Q: The target is large ribosomal subunit protein uL18.

Target sequence: MSGFKSSEKRRQSRLSRKVRLRKKIKGTEERPRLAIFRSSKHIYAQLIDDTSHSVICASSTCAKDFESEGSTGNVLSAKKVGETLGERAKAKGFHKVVFDKGGFRYHGRVKALADAAREAGLEF

Starting nanobody, numbered sequentially along the chain: QLQLVESGGGLVQAGGSMRLSCAASRNIEDYEVGWHRQAPGKQRELVAKIFFDDTYYADSVKGRFTISRDNTKNTVYLQMNSLKVEDTAVYYCAALDFAVDEYYWGQGTQVTVSS

Backbone model:
């Protein structure tokens, strides 16, 4: 076994590691993933358990109960989304999360959401 | 309301490839879209899903199936490679609208993998 076909196994192993590295941020039941998503008009935050592939709680400018003071795509709306997510996570007993900024730069709306979630009690 | 139409199913030999399409009646960029499958006598199971760039694959299909979307065509795809007989099922497209927490389902497309 040892030498035959080991090069193909190493190649497949490297490809698997590359996929994992591109998705190295994984949420668990004990420490779920705080993921941020954006469209042209809305910002979304989800707390995700990647082991069960379920959304524990969510907050967005798209939700029916979201109250906007204007644009849903600005820093103020992002802050409200973060506050609401943090409150909902805490109500469900979650405090520690792993932050996934989704490839966005950590400033503006993303930073405002994250800062507000921290102020609401989430650790990351 | 939102209508989803699956296409691309059919008969394929084991080891072959097939691409399924899920065409939506309107823009779905803010929807979570998933492919589910139901084999005869079995419960429907999630195969893959996509929300923006966040993807999930069931362990049974990981590395063989790829989900993708083209928002200019309101379409989500499932590329299925290295097909196995156990992949035989009716495949359904489902879209979750987070604004109202409602699922929309297509009618399904049959995929049959022969040995």
């Amino acid at each position: 076994m040892s030498g035959f076909k080991s090069s193909e196994k190493r190649r497949q192993s490297r490809l698997s590691r590359k996929v994992r590295l591109r998705k190295k941020i994984k949420g668990t039941e004990e420490r779920p993933r705080l993921a941020i998503f954006r469209s042209s008009k809305h910002i979304y935050a989800q707390l995700i358990d990647d082991t069960s592939h379920s959304v524990i709680c969510a907050s967005s400018t798209c939700a029916k109960d979201f109250e906007s003071e204007g644009s849903t795509g600005n820093v103020l709306s992002a802050k409200k989304v973060g506050e609401t997510l943090g409150e909902r996570a805490k109500a469900k007993g979650f405090h520690k999360v792993v932050f996934d900024k989704g490839g966005f730069r950590y400033h503006g709306r993303v930073k405002a959401l994250a800062d507000a979630a921290r102020e609401a009690g989430l650790e990351f | 309301q939102l209508q989803l139409v699956e296409s691309g199913g059919g008969l394929v030999q084991a080891g072959g490839s097939m691409r399924l399409s899920c065409a939506a009646s309107r823009n779905i960029e803010d929807y979570e879209v998933g492919w589910h499958r139901q084999a005869p006598g079995k419960q429907r199971e999630l195969v893959a899903k996509i929300f923006f760039d966040d993807t999930y694959y069931a362990d049974s299909v990981k590395g063989r199936f790829t989900i993708s979307r083209d928002n200019t065509k309101n379409t989500v795809y499932l590329q299925m490679n290295s097909l196995k007989v156990e992949d035989t099922a009716v495949y359904y497209c489902a879209a979750l609208d987070f604004a109202v927490d409602e699922y929309y389902w297509g009618q399904g497309t049959q995929v049959t993998v022969s040995s």

All structures and outcomes here are computed predictions, without experimental confirmation.

Would D101->S in the binder's CDR3 be a gain or a loss for binding?

A: A large predicted gain. The starting design has no reliable placement on the target, whereas this mutant docks with S101 against target C57, hydrogen bonding to the backbone of target A58. A small, neutral polar side chain may settle more easily beside that strand in this version of the loop. The mutation is carried forward.

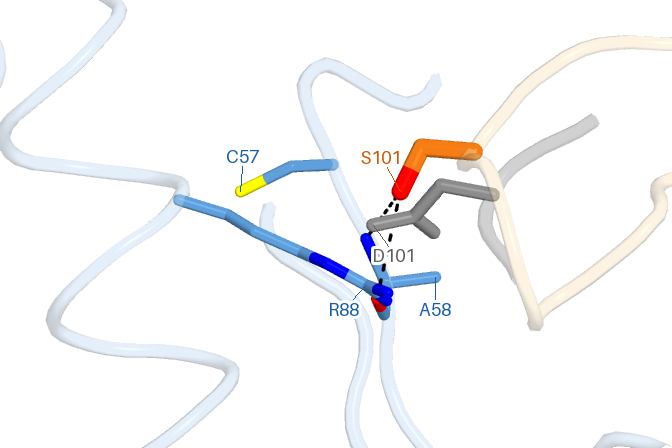
D101->S near target C57, A58 and R88, with the old side chain in gray laid onto the new pose, the new one in orange and target residues in blue. Each close-up shows one of several predicted models, with close polar atoms joined by dashes; only those that persist from model to model count as bonds in the text.

Q: Before I order F52->L with D54->N in CDR2, do they hurt binding?

A: Yes, predicted binding suffers badly. In the best design so far, F52 rests against target F37 and Y44, and D54 forms a salt bridge with target K18. With both ring and charge removed, no convincing complex forms, and the pair is dropped.

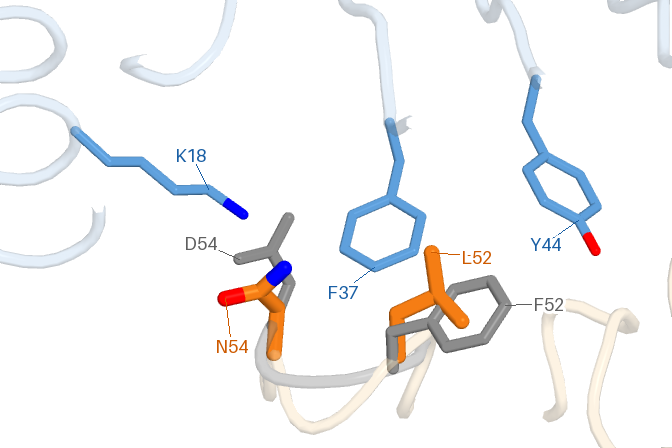
F52->L and D54->N laid onto the earlier pose, with target K18, F37 and Y44.

Q: What do F52->L, S101->D and Y103->W do to affinity?

A: They sharply reduce predicted affinity and are discarded. The mutant removes the ring at 52, restores the starting aspartate at 101 and enlarges a CDR3 residue that only grazes target V55. Its placement is uncertain, and the blame cannot be divided.

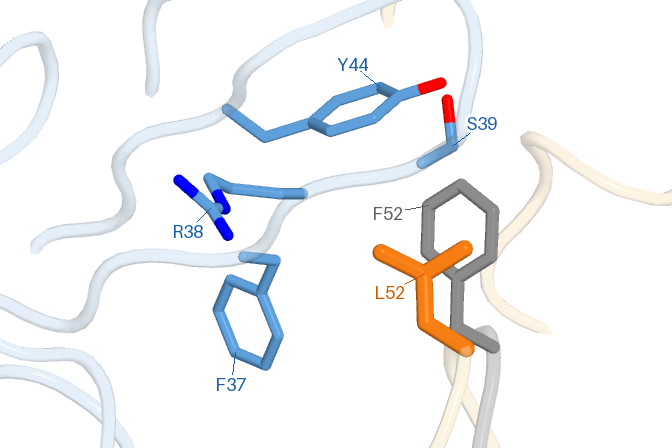
F52->L with target F37, R38, S39 and Y44.

Q: Identify the impact of F52->L alone on binding strength.

A: Predicted strength decreases greatly, so F52 stays. This mutation is enough to unsettle the docking, which suggests that the present design depends on phenylalanine's broad face meeting target F37 and Y44.

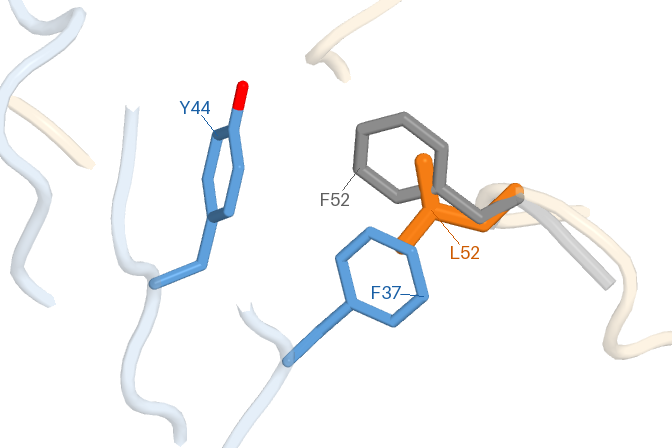
F52->L laid onto the earlier pose beside target F37 and Y44.

Q: Do D53->E and Y56->L in CDR2 make the binder stickier?

A: No, less sticky in the prediction, and neither is kept. D53 forms salt bridges with target R14 and K18, and Y56 leans on target H53; neither replacement holds a steady contact. Binder K49 also loses its hydrogen bond to the target H53 backbone, though binder F51 gains contact with target F37. Keeping the negative charge does not preserve the salt bridges here.

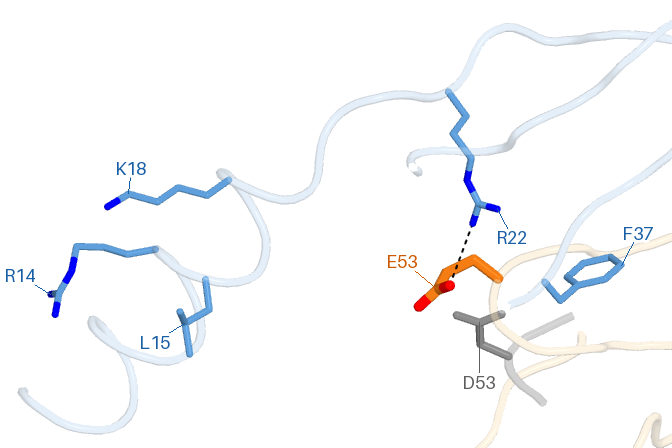
D53->E among target R14, L15, K18, R22 and F37.

Q: Would F52->L with F98->M in CDR3 be a gain or a loss?

A: A predicted gain, and both enter the best design so far. Like F98, M98 lies against target Y44, Q46 and A58, but its backbone hydrogen bonds to the target S59 backbone instead of to R88. Binder A99 gains contacts with target S60 and C62. L52 keeps target Y44, while binder F51 takes over target F37. Since F52->L alone does poorly, methionine appears to compensate, perhaps because its flexibility lets the loops reseat.

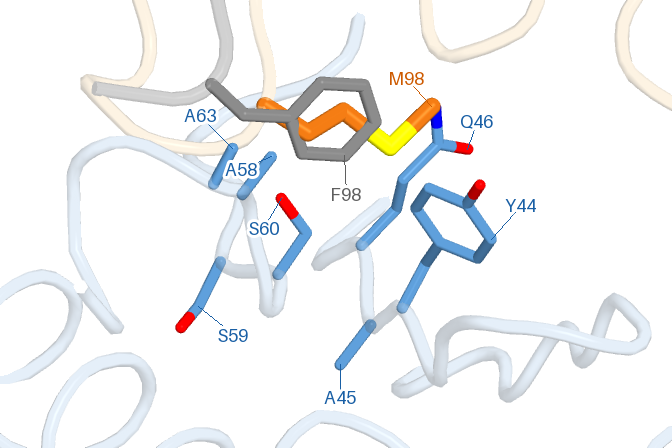
F98->M with target residues including Y44, Q46, A58 and S59.

Q: Do D30->M, D53->E and A99->M, one in each CDR, hurt binding?

A: Yes, modelled binding suffers severely, and all are dropped. D30 hydrogen bonds to target Y44, D53 now pairs with target R11 and R14, and A99 nestles against target C62. The longer replacements may fit these sites poorly, but the mutant has no dependable pose to show which matters.

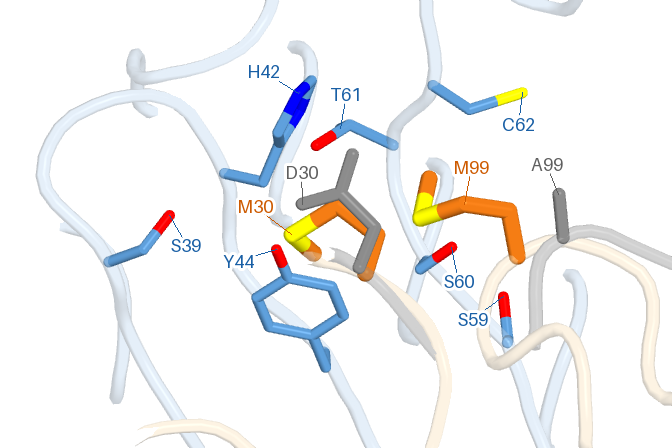
D30->M and A99->M laid onto the earlier pose near target H42, Y44, S60 and C62.

Q: What do D54->W and L96->I do to affinity?

A: They greatly reduce expected affinity and are not kept. Tryptophan cannot make D54's salt bridge to target K18, and isoleucine reshapes the CDR3 side chain that meets target V55. Either the bulk at 54 or the altered branching at 96 could explain why docking becomes unreliable.

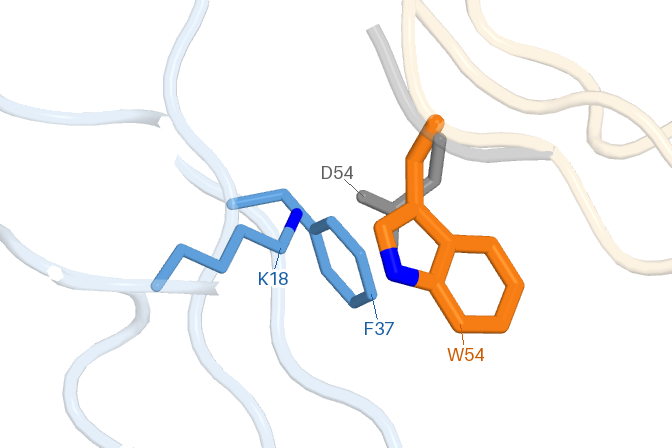
D54->W laid onto the earlier pose beside target K18 and F37.

Q: Identify the impact of D30->Y with M98->Y on binding strength.

A: Computed strength falls steeply, so both are rejected. Y98 reaches more of the target than methionine and hydrogen bonds to target Q46, but position 30 leaves target Y44 for K64. The binder shifts, and its F51, L52 and Y56 lose interactions with target F37, Y44 and H53, respectively. Extra contact in one loop seems to come at another's expense.

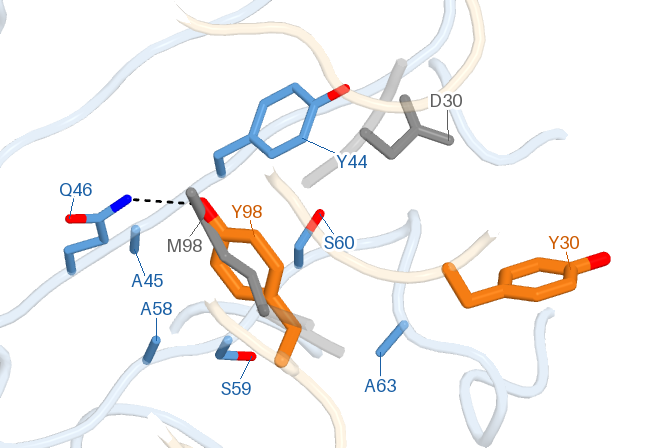
D30->Y and M98->Y with target residues including Y44, Q46, A58 and A63.

Q: Do F51->S, D54->N and L96->I make it stickier?

A: No, it is predicted to be far less sticky, with no settled pose, and none is retained. Serine cannot cover target F37 and Y44 as F51 does, asparagine lacks the charge that pairs with target K18, and the side chain facing target V55 changes shape. Any of these could contribute.

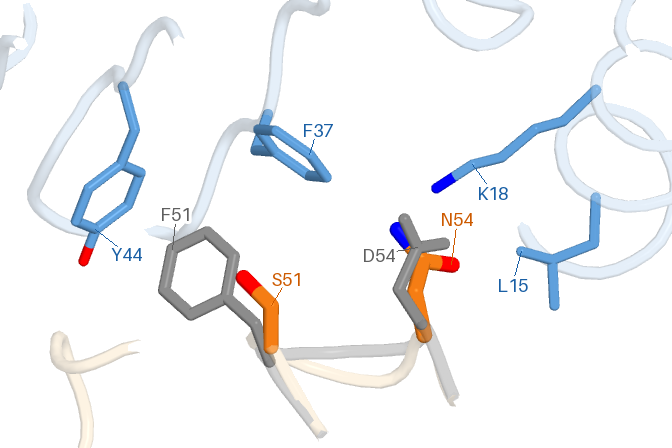
F51->S and D54->N laid onto the earlier pose, with target L15, K18, F37 and Y44.

Q: Would D30->G be a gain or a loss?

A: Neither one, by prediction, so D30 stays. Glycine gives up the hydrogen bond and nearly all contact with target Y44, suggesting that this CDR1 interaction contributes little.

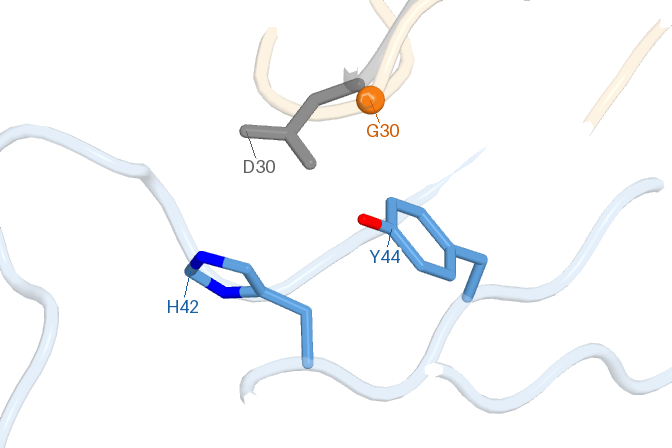
D30->G beside target H42 and Y44.

Q: Before I order L52->I with L96->Y, do they hurt binding?

A: Yes, expected binding suffers greatly, and both are dropped. I52 extends its contacts from target Y44 to F37, R38 and S39, but Y96 loses hold of target V55. Binder E32 loses its hydrogen bond to target Q46, and M98 parts from target Q46 and S59. Tyrosine may be too large at 96, though it is not tested alone.

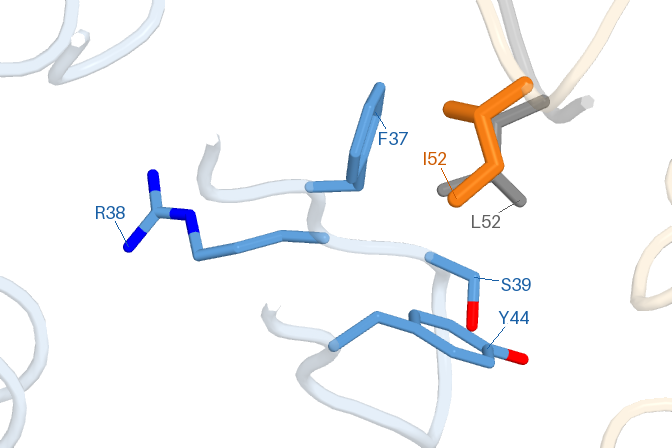
L52->I with target F37, R38, S39 and Y44.

Q: What do D54->R and V100->E do to affinity?

A: They leave predicted affinity about the same and are not adopted. R54 loses the salt bridge to target K18 but still touches target F37, while position 100 in CDR3 only brushes target R88 either way. The salt bridge looks dispensable, unless the two mutations offset each other.

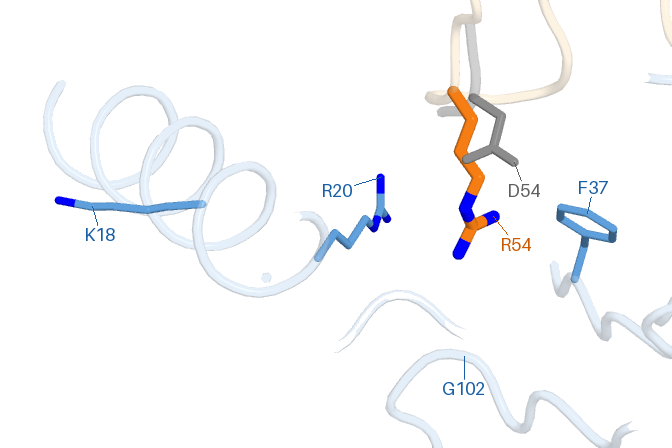
D54->R with target K18, R20, F37 and G102.

Q: Identify the impact of Y31->D, V100->E and Y103->W on binding strength.

A: Predicted strength increases, and all three join the best design so far. The contacts explain little. Position 31 in CDR1 has no steady partner before or after, E100 skims target A63 and K64 as well as R88, and W103 grazes target V55 as tyrosine does. Binder A99 does gain contact with target A63. Added negative charge might suit this basic target, but no single mutation can be credited.

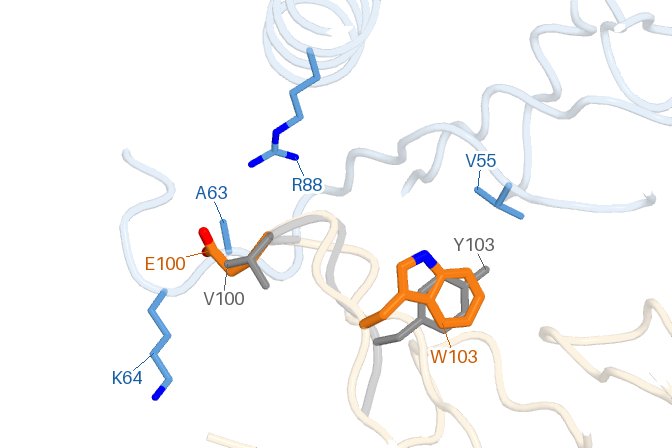
V100->E and Y103->W with target V55, A63, K64 and R88.

Q: Do D54->N, E100->V and S101->D make it stickier?

A: No, about equally sticky as modelled, so none is kept. N54 trades the target K18 salt bridge for contact with F37, and V100 only brushes target R88. D101 keeps serine's hydrogen bond to the target A58 backbone and adds a salt bridge with target K92. Binder M98 switches its backbone bond from target S59 to R88, and A99 leaves target C62 and A63. Gains and losses may cancel, and aspartate at 101 appears tolerable in these surroundings.

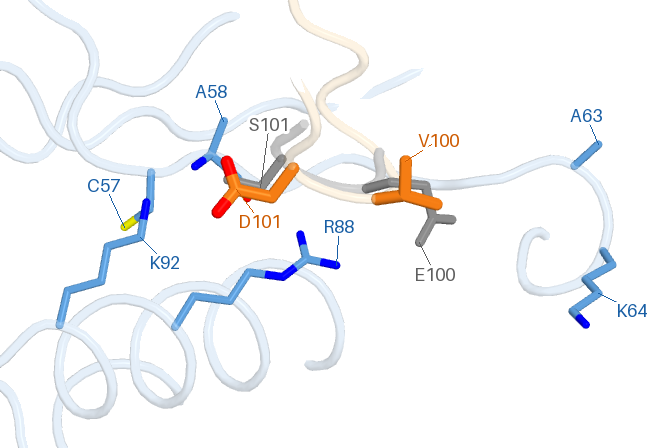
E100->V and S101->D with target residues including C57, A58, R88 and K92.

Q: Would F51->V with L96->V be a gain or a loss?

A: A large predicted loss, and the pair is discarded. F51 covers target F37 and Y44, and L96 reaches target V55; the mutant has no credible docking. Valine is still hydrophobic but may be too short at one or both sites.

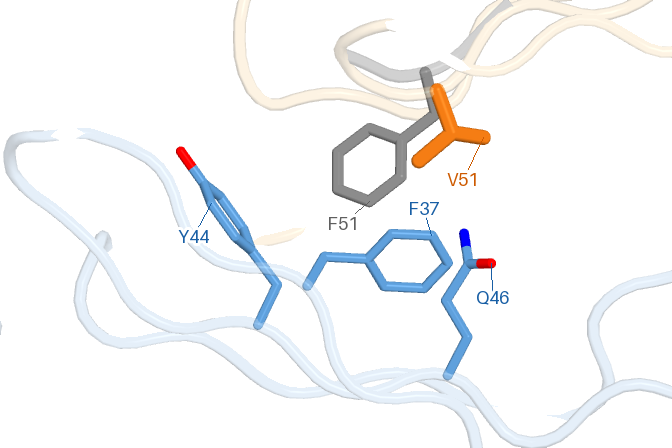
F51->V laid onto the earlier pose near target F37, Y44 and Q46.

Q: Which design is best overall?

A: The one carrying Y31->D, F52->L, F98->M, V100->E, D101->S and Y103->W. It is predicted to bind far better than the start, with a confidently modelled interface.

Its sequence: QLQLVESGGGLVQAGGSMRLSCAASRNIEDDEVGWHRQAPGKQRELVAKIFLDDTYYADSVKGRFTISRDNTKNTVYLQMNSLKVEDTAVYYCAALDMAESEWYWGQGTQVTVSS

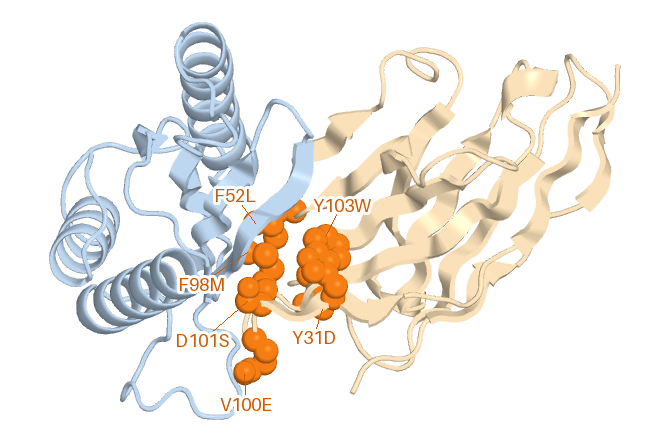
The whole final complex, with the target in pale blue, the binder in pale orange and side chains that differ from the start as orange spheres.

Q: What does this target want from a binder?

A: The predictions favor hydrophobic cover for target F37 and Y44, supplied by binder F51 and L52, with that leucine succeeding only alongside M98. In CDR3 they favor leucine at 96 against target V55, flexible methionine at 98 across target Y44, Q46 and A58, a small alanine at 99, and a side chain at 101 that hydrogen bonds to the target A58 backbone, such as serine.

Around that core, they favor keeping polar partners: binder E32 for target Q46, binder K49 and Y56 for target H53, and binder D53 for target R11. The D30 hydrogen bond and D54 salt bridge look more negotiable, and D31, E100 and W103 help as a group.

They disfavor shrinking F51, replacing L96, changing D53 and Y56 together, or placing tyrosines at 30 and 98, although each of those warnings rests on combined mutations.